# A minibinder against a UspA domain-containing protein

The target is a UspA domain-containing protein from Burkholderiaceae.

Target sequence: MTTLSHMLLLYDGTAESQAALSRCKQLSLALKAHVDVVSVVDPDSANANCAGMLSELAYAYLEELGRRTLSTAVDELIQHGVTAHGYLSVGCKADAIFRHAVSSPPDIVVIGHRLQRGLARWWRERPVHVDLADRLRGSTIVTVTLPDA

Starting binder: MSLLEFLIIIALGLKSAEAFELTLEMAQKAGFSEEEKKQIAEALEKYYPDQEGFEEKLKKYGIIN

Folding the sequences together gives this model.
């Protein structure tokens, strides 16, 4: 019987990902699982929004925001006795998580989500957990949902 | 670093309390005009809605009065 010993947490510093971090902490302690924390930055998207003119200073700033955000989550897990490692990945969230999951397959993926209501949900991109469910068949995905503000 | 780059990174960058503090430090050091600071404050309000002491921190770093 396979032990549920490896968890992947998507963390971006939002309130929903903070809720996901708290649940991931509870689950990892209960399962004695280690946690890979993945934070994703998208410098190509930032560069495109600057018409290809994103400066090296702006690029470094984007990465530093990502690193500080990632370190917050990793440090919180470690402070509570969880074995955790942080990974700063590049690209869109679903692709970055998929690439990490292929190289280091998790038993459980934890994702925060904010509930969308009304017409807004009709026009938004698919939530990350929906994209991952399509691509990571057989994985357990735990979503932690906050209500719409 | 230009205002446009700064606003894009506020929008697309990862967000934590530590990232918020770094953003305020960078904005203070960049020496943006009062009109530019107004745009920065609006972006920060949009993308950092849950920050404790939001207004007080913006005042501390000279982003608002």
């Amino acid at each position: 019987m396979t032990t549920l010993s490896h968890m992947l947490l998507l963390y971006d510093g939002t309130a929903e990902s903070q809720a996901a971090l708290s649940r991931c902490k509870q689950l990892s302690l209960a399962l004695k699982a280690h946690v890979d924390v993945v934070s994703v930055v998208d410098p190509d998207s930032a560069n495109a929004n600057c018409a290809g003119m994103l400066s090296e200073l702006a690029y470094a700033y984007l990465e530093e925001l990502g690193r500080r955000t990632l370190s917050t989550a990793v440090d919180e897990l470690i402070q509570h006795g969880v074995t955790a490692h942080g990974y700063l990945s590049v690209g869109c969230k679903a692709d970055a998580i998929f690439r990490h999951a292929v190289s280091s397959p998790p038993d459980i993926v934890v994702i925060g989500h904010r509930l969308q209501r009304g017409l807004a949900r009709w026009w938004r991109e698919r939530p990350v957990h929906v994209d991952l469910a399509d691509r990571l068949r057989g994985s357990t995905i735990v979503t932690v949902t906050l209500p719409d503000a | 670093m230009s205002l446009l780059e700064f606003l894009i990174i506020i929008a697309l960058g990862l967000k934590s309390a530590e990232a918020f503090e770094l953003t305020l430090e960078m904005a203070q050091k960049a020496g943006f005009s009062e009109e530019e600071k107004k745009q920065i404050a609006e972006a920060l309000e949009k993308y950092y809605p849950d920050q404790e002491g939001f207004e007080e921190k913006l005042k501390k770093y000279g982003i608002i009065n």

Every structure and every effect on binding here is a computational prediction, not a measurement.

## The binder's second helix and the loop before it

Should Ser16Thr and Thr23Leu be made, recognition of the target is predicted to deteriorate sharply. In the starting binder, Ser16 hydrogen-bonds to target Thr69, and Thr23 to target Tyr61. Threonine adds bulk at 16 and leucine removes the hydroxyl at 23, but the variant cannot be placed reliably, and neither replacement can be singled out.

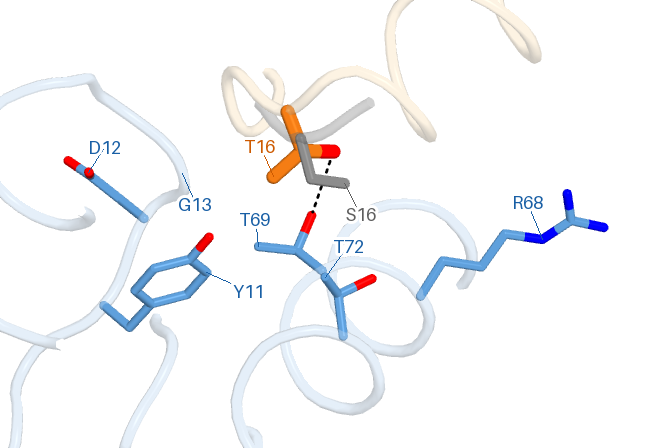
Ser16Thr near target Asp12, Thr69 and Thr72, with the old side chain gray, the new one orange and target residues blue. Each close-up shows one of several predicted models, with close polar atoms joined by dashes; only those that persist from model to model count as bonds in the text.

Carrying Gly13His and Leu22Gly, the binder is severely impaired in predicted binding relative to the current lead, still the starting design. Its Gly13 only grazes the target, whereas its Leu22 lies against target Tyr61, Glu64, Leu65 and Arg68. No dependable complex emerges; glycine at 22 could both strip away packing and loosen the helix.

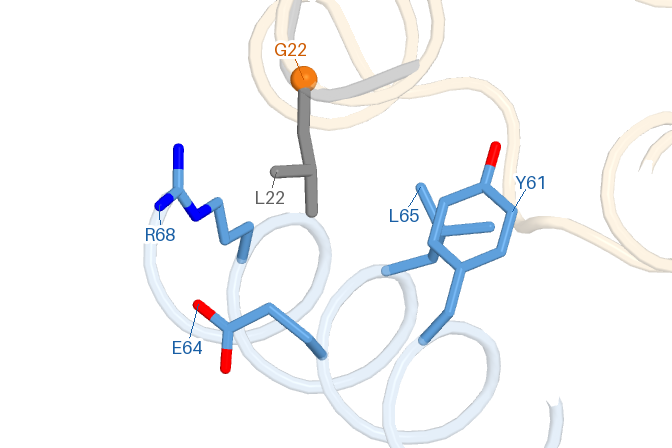
Leu22Gly, overlaid on the earlier pose, with target Tyr61, Glu64, Leu65 and Arg68.

When you put Glu18Thr into the binder, predicted affinity falls. Glu18 rests against target Arg68 and hydrogen-bonds to target Thr72. Threonine is uncharged and probably too short to do the same, though its placement is uncertain.

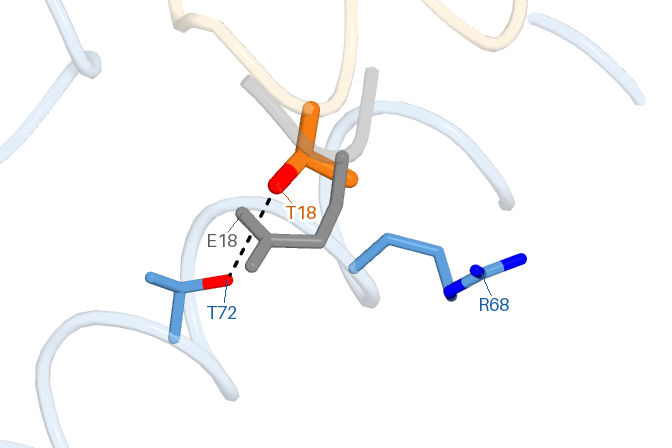
Glu18Thr beside target Arg68 and Thr72.

## The binder's first two helices and their connecting loop

With Leu4Gln, recognition is expected to improve, and this becomes the current lead. Leu4 only brushes target Cys50; glutamine brushes target Asn49 too, and binder Leu12 gains packing against that asparagine. A polar amide may suit this edge of the interface better.

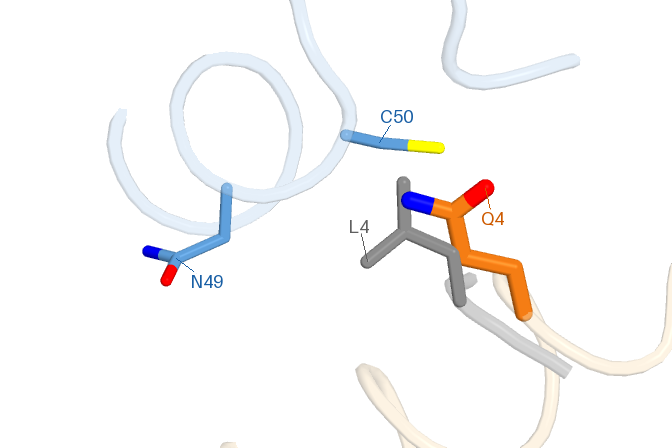
Leu4Gln beside target Asn49 and Cys50.

Carrying Glu18Thr, the new lead is greatly impaired in modelled binding. The glutamate again meets target Arg68 and Thr72, and without it the binder again has no trustworthy position.

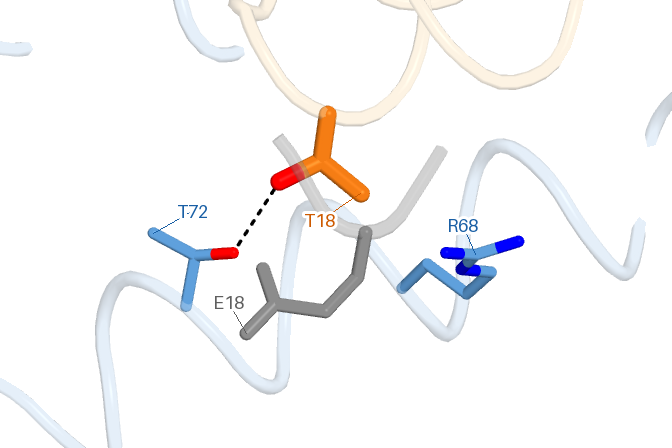
Glu18Thr with target Arg68 and Thr72.

Put in Ile8Met, Leu14Ala, Lys15Phe and Ser16Asp, and predicted affinity falls steeply. Binder Ile8 covers target Ala46, Asn49 and Cys50, while binder Leu14 meets target Asp12, Val41, Gly66 and Thr69. Alanine could hardly fill that space, but with the other replacements present and no reliable structure, the cause stays open.

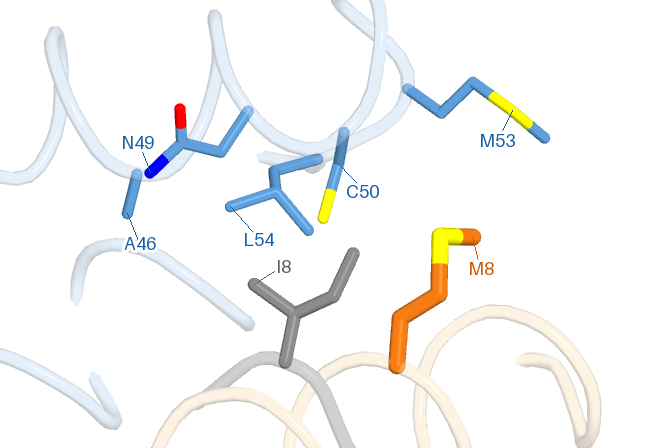
Ile8Met near target Ala46, Asn49 and Cys50.

Should Leu12Ile and Lys15Pro be made, predicted recognition improves, and both are carried forward. The binder shifts: position 12 keeps target Ala46 but trades Asn49 for Leu54, Tyr61 and Leu62. Where lysine made only glancing contact, Pro15 rests on target Thr14. Binder Ile9, Ser16 and Glu18 gain contacts, while its Met1 and Glu5 lose some. More hydrophobic burial and a stiffer loop may both contribute.

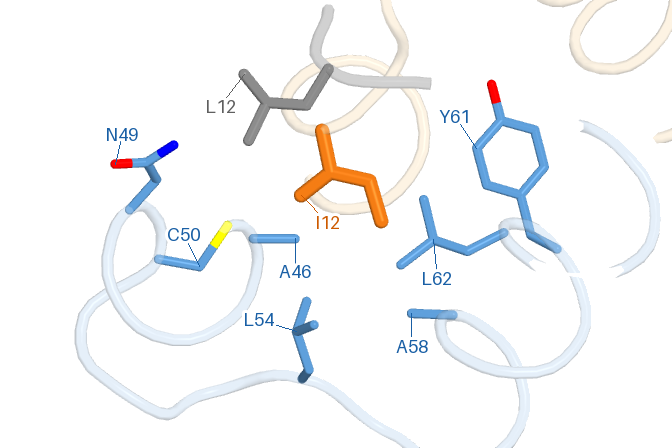
Leu12Ile among target Ala46, Leu54, Tyr61 and Leu62.

## Around target Leu57 and Tyr61

Carrying Ile9Leu, the binder is predicted to bind less well than the current lead. Position 9 keeps target Ala58 and Tyr61 but loses Leu57. The two side chains are the same size, so the position of the branch appears to matter.

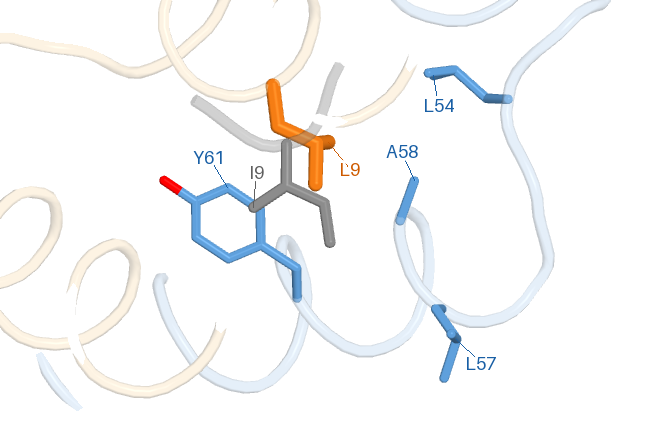
Ile9Leu with target Leu57, Ala58 and Tyr61.

When you introduce Met1Tyr, Pro15Ile, Thr23Trp and Glu25Asp, computed affinity drops sharply. The replaced residues pack against target Leu57 and Thr14, hydrogen-bond to target Tyr61 and form a salt bridge with target Arg68, respectively. Any of these interactions could suffer, and the variant's structure is too uncertain to say which.

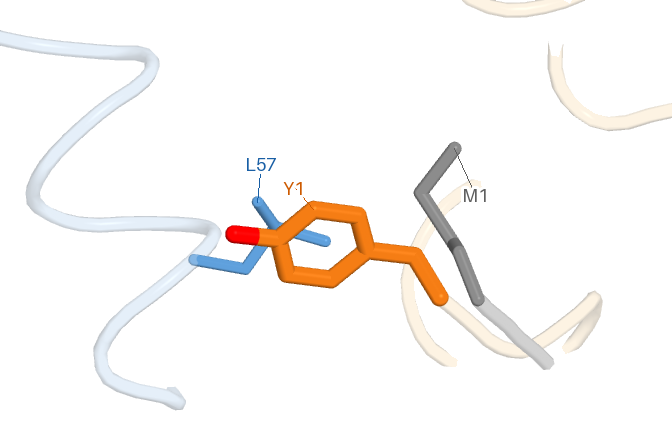
Met1Tyr, overlaid on the earlier pose, beside target Leu57.

With Met1Asp and Ile9Val, recognition is expected to stay about the same, so the current lead stands. Valine, branched at the beta carbon like isoleucine, keeps target Leu57, Ala58 and Tyr61. Binder Asp1 makes no lasting contact and binder Glu5 loses its hydrogen bond to target Ser55, perhaps offset by a new one from binder Tyr48 to target Tyr61.

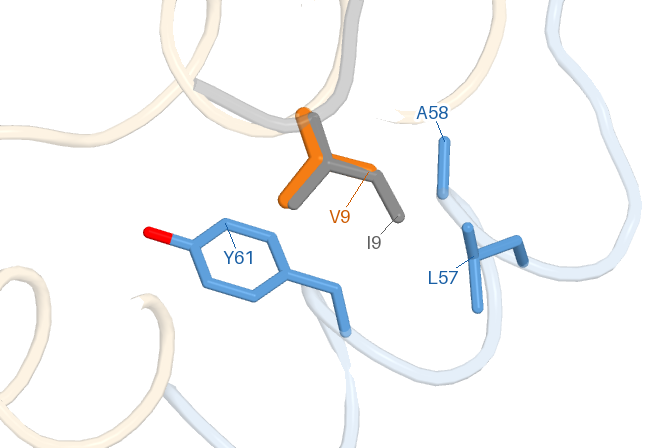
Ile9Val with target Leu57, Ala58 and Tyr61.

## Along the target from Tyr61 to Thr72

Carrying Glu18Gln, the binder is severely impaired in predicted binding. Glutamine keeps the hydrogen bond to target Thr72 but loses Thr69, and binder Ile12 leaves target Leu62. That bond alone seems insufficient; negative charge near target Arg68 may matter too.

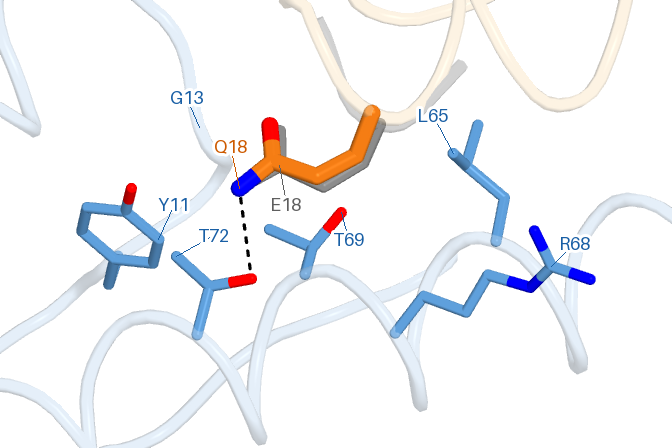
Glu18Gln near target Arg68, Thr69 and Thr72.

When you put in Glu25Asp alone, predicted affinity plunges, and no reliable complex is found. Binder Glu25 forms the salt bridge with target Arg68. Aspartate keeps the charge but is one carbon shorter, suggesting a need for reach; it also favors helices less.

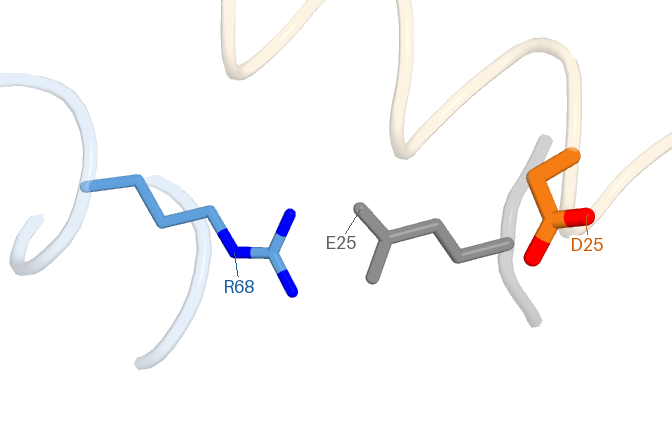
Glu25Asp beside target Arg68.

Should Ala17Pro, Thr23Ser, Ala43Ser and Pro49Gly be made, recognition is predicted to improve, and all enter the current lead. Binder Pro17 newly grazes target Gly13 and Gln18, while binder positions 43 and 49 make no stable contact. Hydrogen bonds to target Tyr61 and Ser55, from binder positions 23 and 5, disappear, so the contacts do not explain this step.

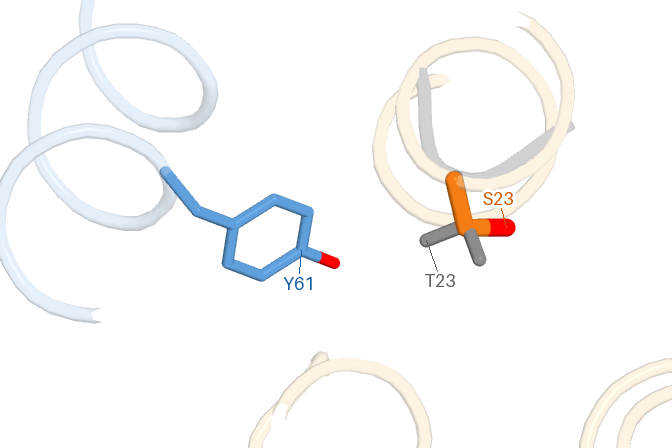
Thr23Ser beside target Tyr61.

Carrying Met1Glu, Gly13Ser, Glu18Asp and Leu22Glu, the binder is far weaker in modelled binding and cannot be placed with confidence. Binder Leu22 had covered target Tyr61, Glu64 and Leu65, where a glutamate could be repelled by Glu64. Shortening binder Glu18 is another possible cause.

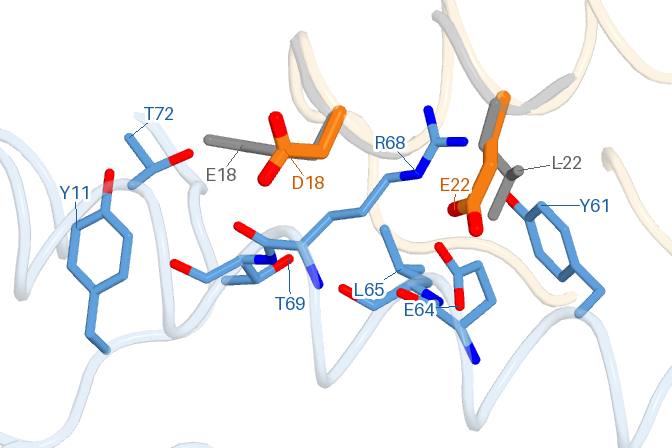
Glu18Asp and Leu22Glu, overlaid on the earlier pose, with target Tyr61, Glu64, Arg68 and Thr72.

Put in Ile12Val and Glu18Asp, and expected affinity falls steeply. The binder shifts: Val12 keeps target Leu62 but exchanges Ala46, Leu54 and Tyr61 for Pro43, and Asp18 keeps only target Arg68. Binder Met1 and Ile9 leave target Leu57. Renewed hydrogen bonding from binder Glu5 to target Ser55 apparently cannot make up for the shorter side chains.

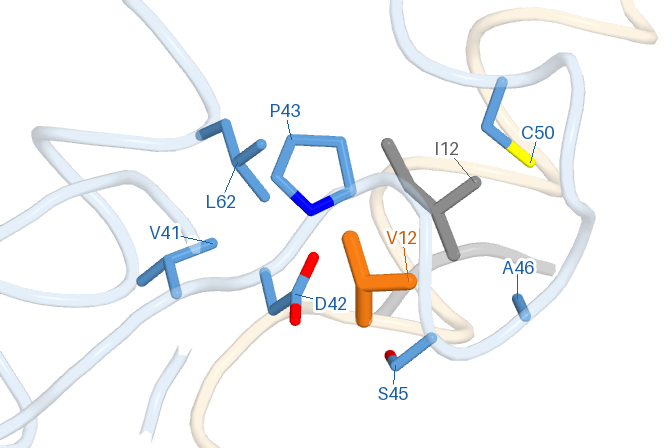
Ile12Val near target Pro43, Ala46 and Leu62.

Should Glu18Thr be made in this lead, predicted recognition deteriorates. Threonine touches target Leu65 and Arg68 but gives up Thr69 and the hydrogen bond to Thr72, supporting the idea that this position needs length.

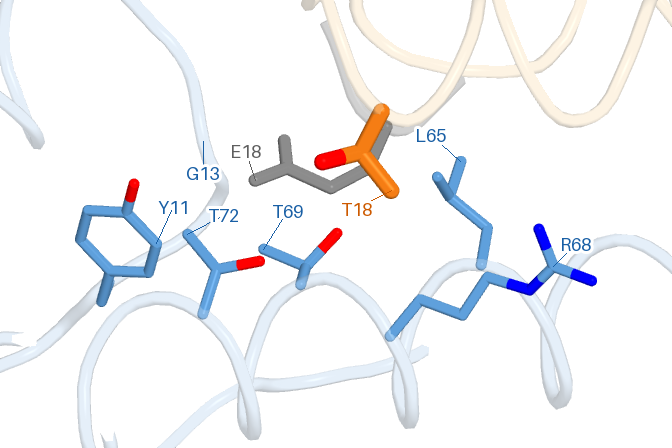
Glu18Thr near target Leu65, Arg68, Thr69 and Thr72.

## The binder's first helix

Carrying Ile8Phe, Ser16Ile, Leu22Ser and Met26Val, the binder is greatly impaired in computed binding. Larger side chains arrive beside target Met53 and Gly13, while binder positions 22 and 26, both against target Tyr61, shrink. Crowding and lost packing are both plausible, but there is no dependable structure to distinguish them.

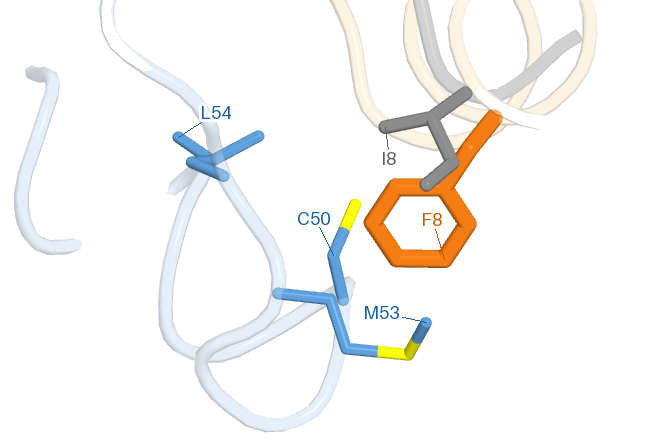
Ile8Phe, overlaid on the earlier pose, with target Cys50, Met53 and Leu54.

When you put in Ile12Asn, predicted affinity falls sharply. Isoleucine nestles among target Ala46, Leu54, Tyr61 and Leu62; asparagine merely brushes target Cys50, and binder Ile9 loses target Leu57. This hydrophobic patch probably cannot repay an amide for giving up its hydrogen bonds to water.

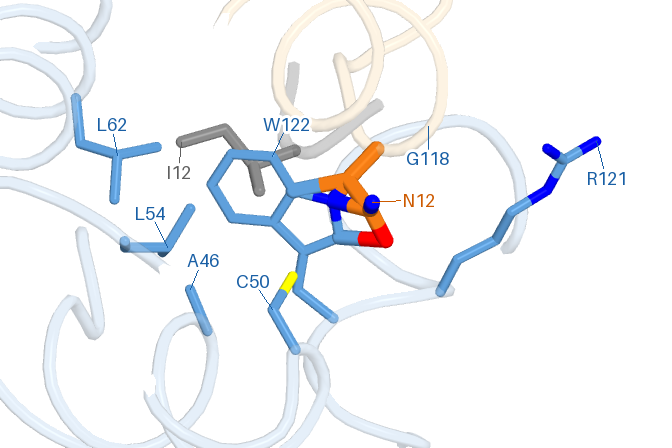
Ile12Asn with target Ala46, Cys50, Leu54 and Leu62.

With Phe6Met, recognition is predicted to improve, and the replacement is kept. Neither side chain makes steady contact with the target here, so the effect is probably indirect. Binder Glu5 regains its hydrogen bond to target Ser55, and the backbone of binder Ala19 forms one with target Tyr61. Flexible methionine may let the helices settle differently.

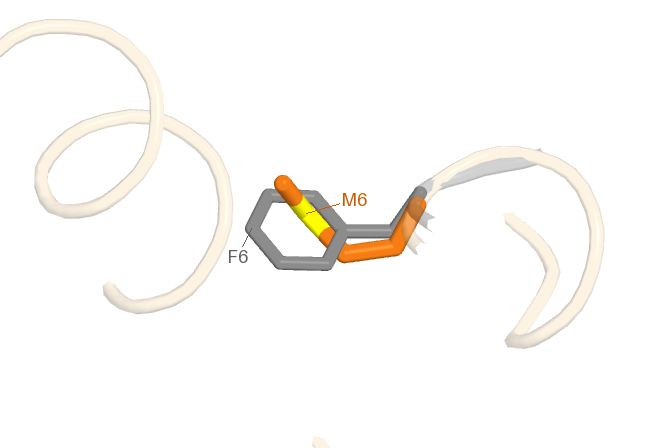
Phe6Met, with no target residue close enough to be drawn.

## The whole interface

The best design carries Leu4Gln, Phe6Met, Leu12Ile, Lys15Pro, Ala17Pro, Thr23Ser, Ala43Ser and Pro49Gly. It is predicted to bind far better than the start, with a confidently modelled interface.

Final binder: MSLQEMLIIIAIGLPSPEAFELSLEMAQKAGFSEEEKKQIAESLEKYYGDQEGFEEKLKKYGIIN

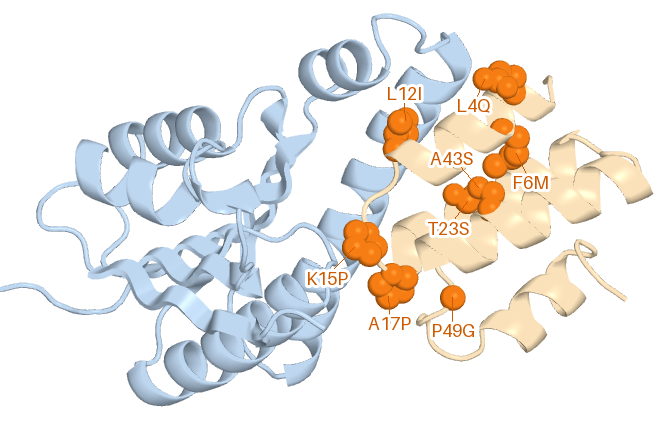
The final complex, with the target pale blue, the binder pale orange and side chains that differ from the start as orange spheres.

The predictions favor a hydrophobic cover over target Tyr61 and its neighboring leucines, supplied by binder Ile9, Ile12, Ala19, Leu22 and Met26. Position 9 appears to prefer beta branching, and position 12 a nonpolar side chain of isoleucine's size. Positions 22 and 26 change only alongside other replacements, so their needs are less certain.

Beside this patch, the predictions favor glutamate at binder positions 18 and 25, reaching target Thr72 and Arg68. The binder's loop lays Leu14, Pro15 and Ser16 against target Asp12 to Thr14. Binder Glu5 hydrogen-bonds to target Ser55, although that bond seems dispensable. The replacements to avoid, by these predictions, are those that shorten Glu18 or Glu25, neutralize Glu18, put leucine at position 9 or bring a polar side chain to position 12 of the binder.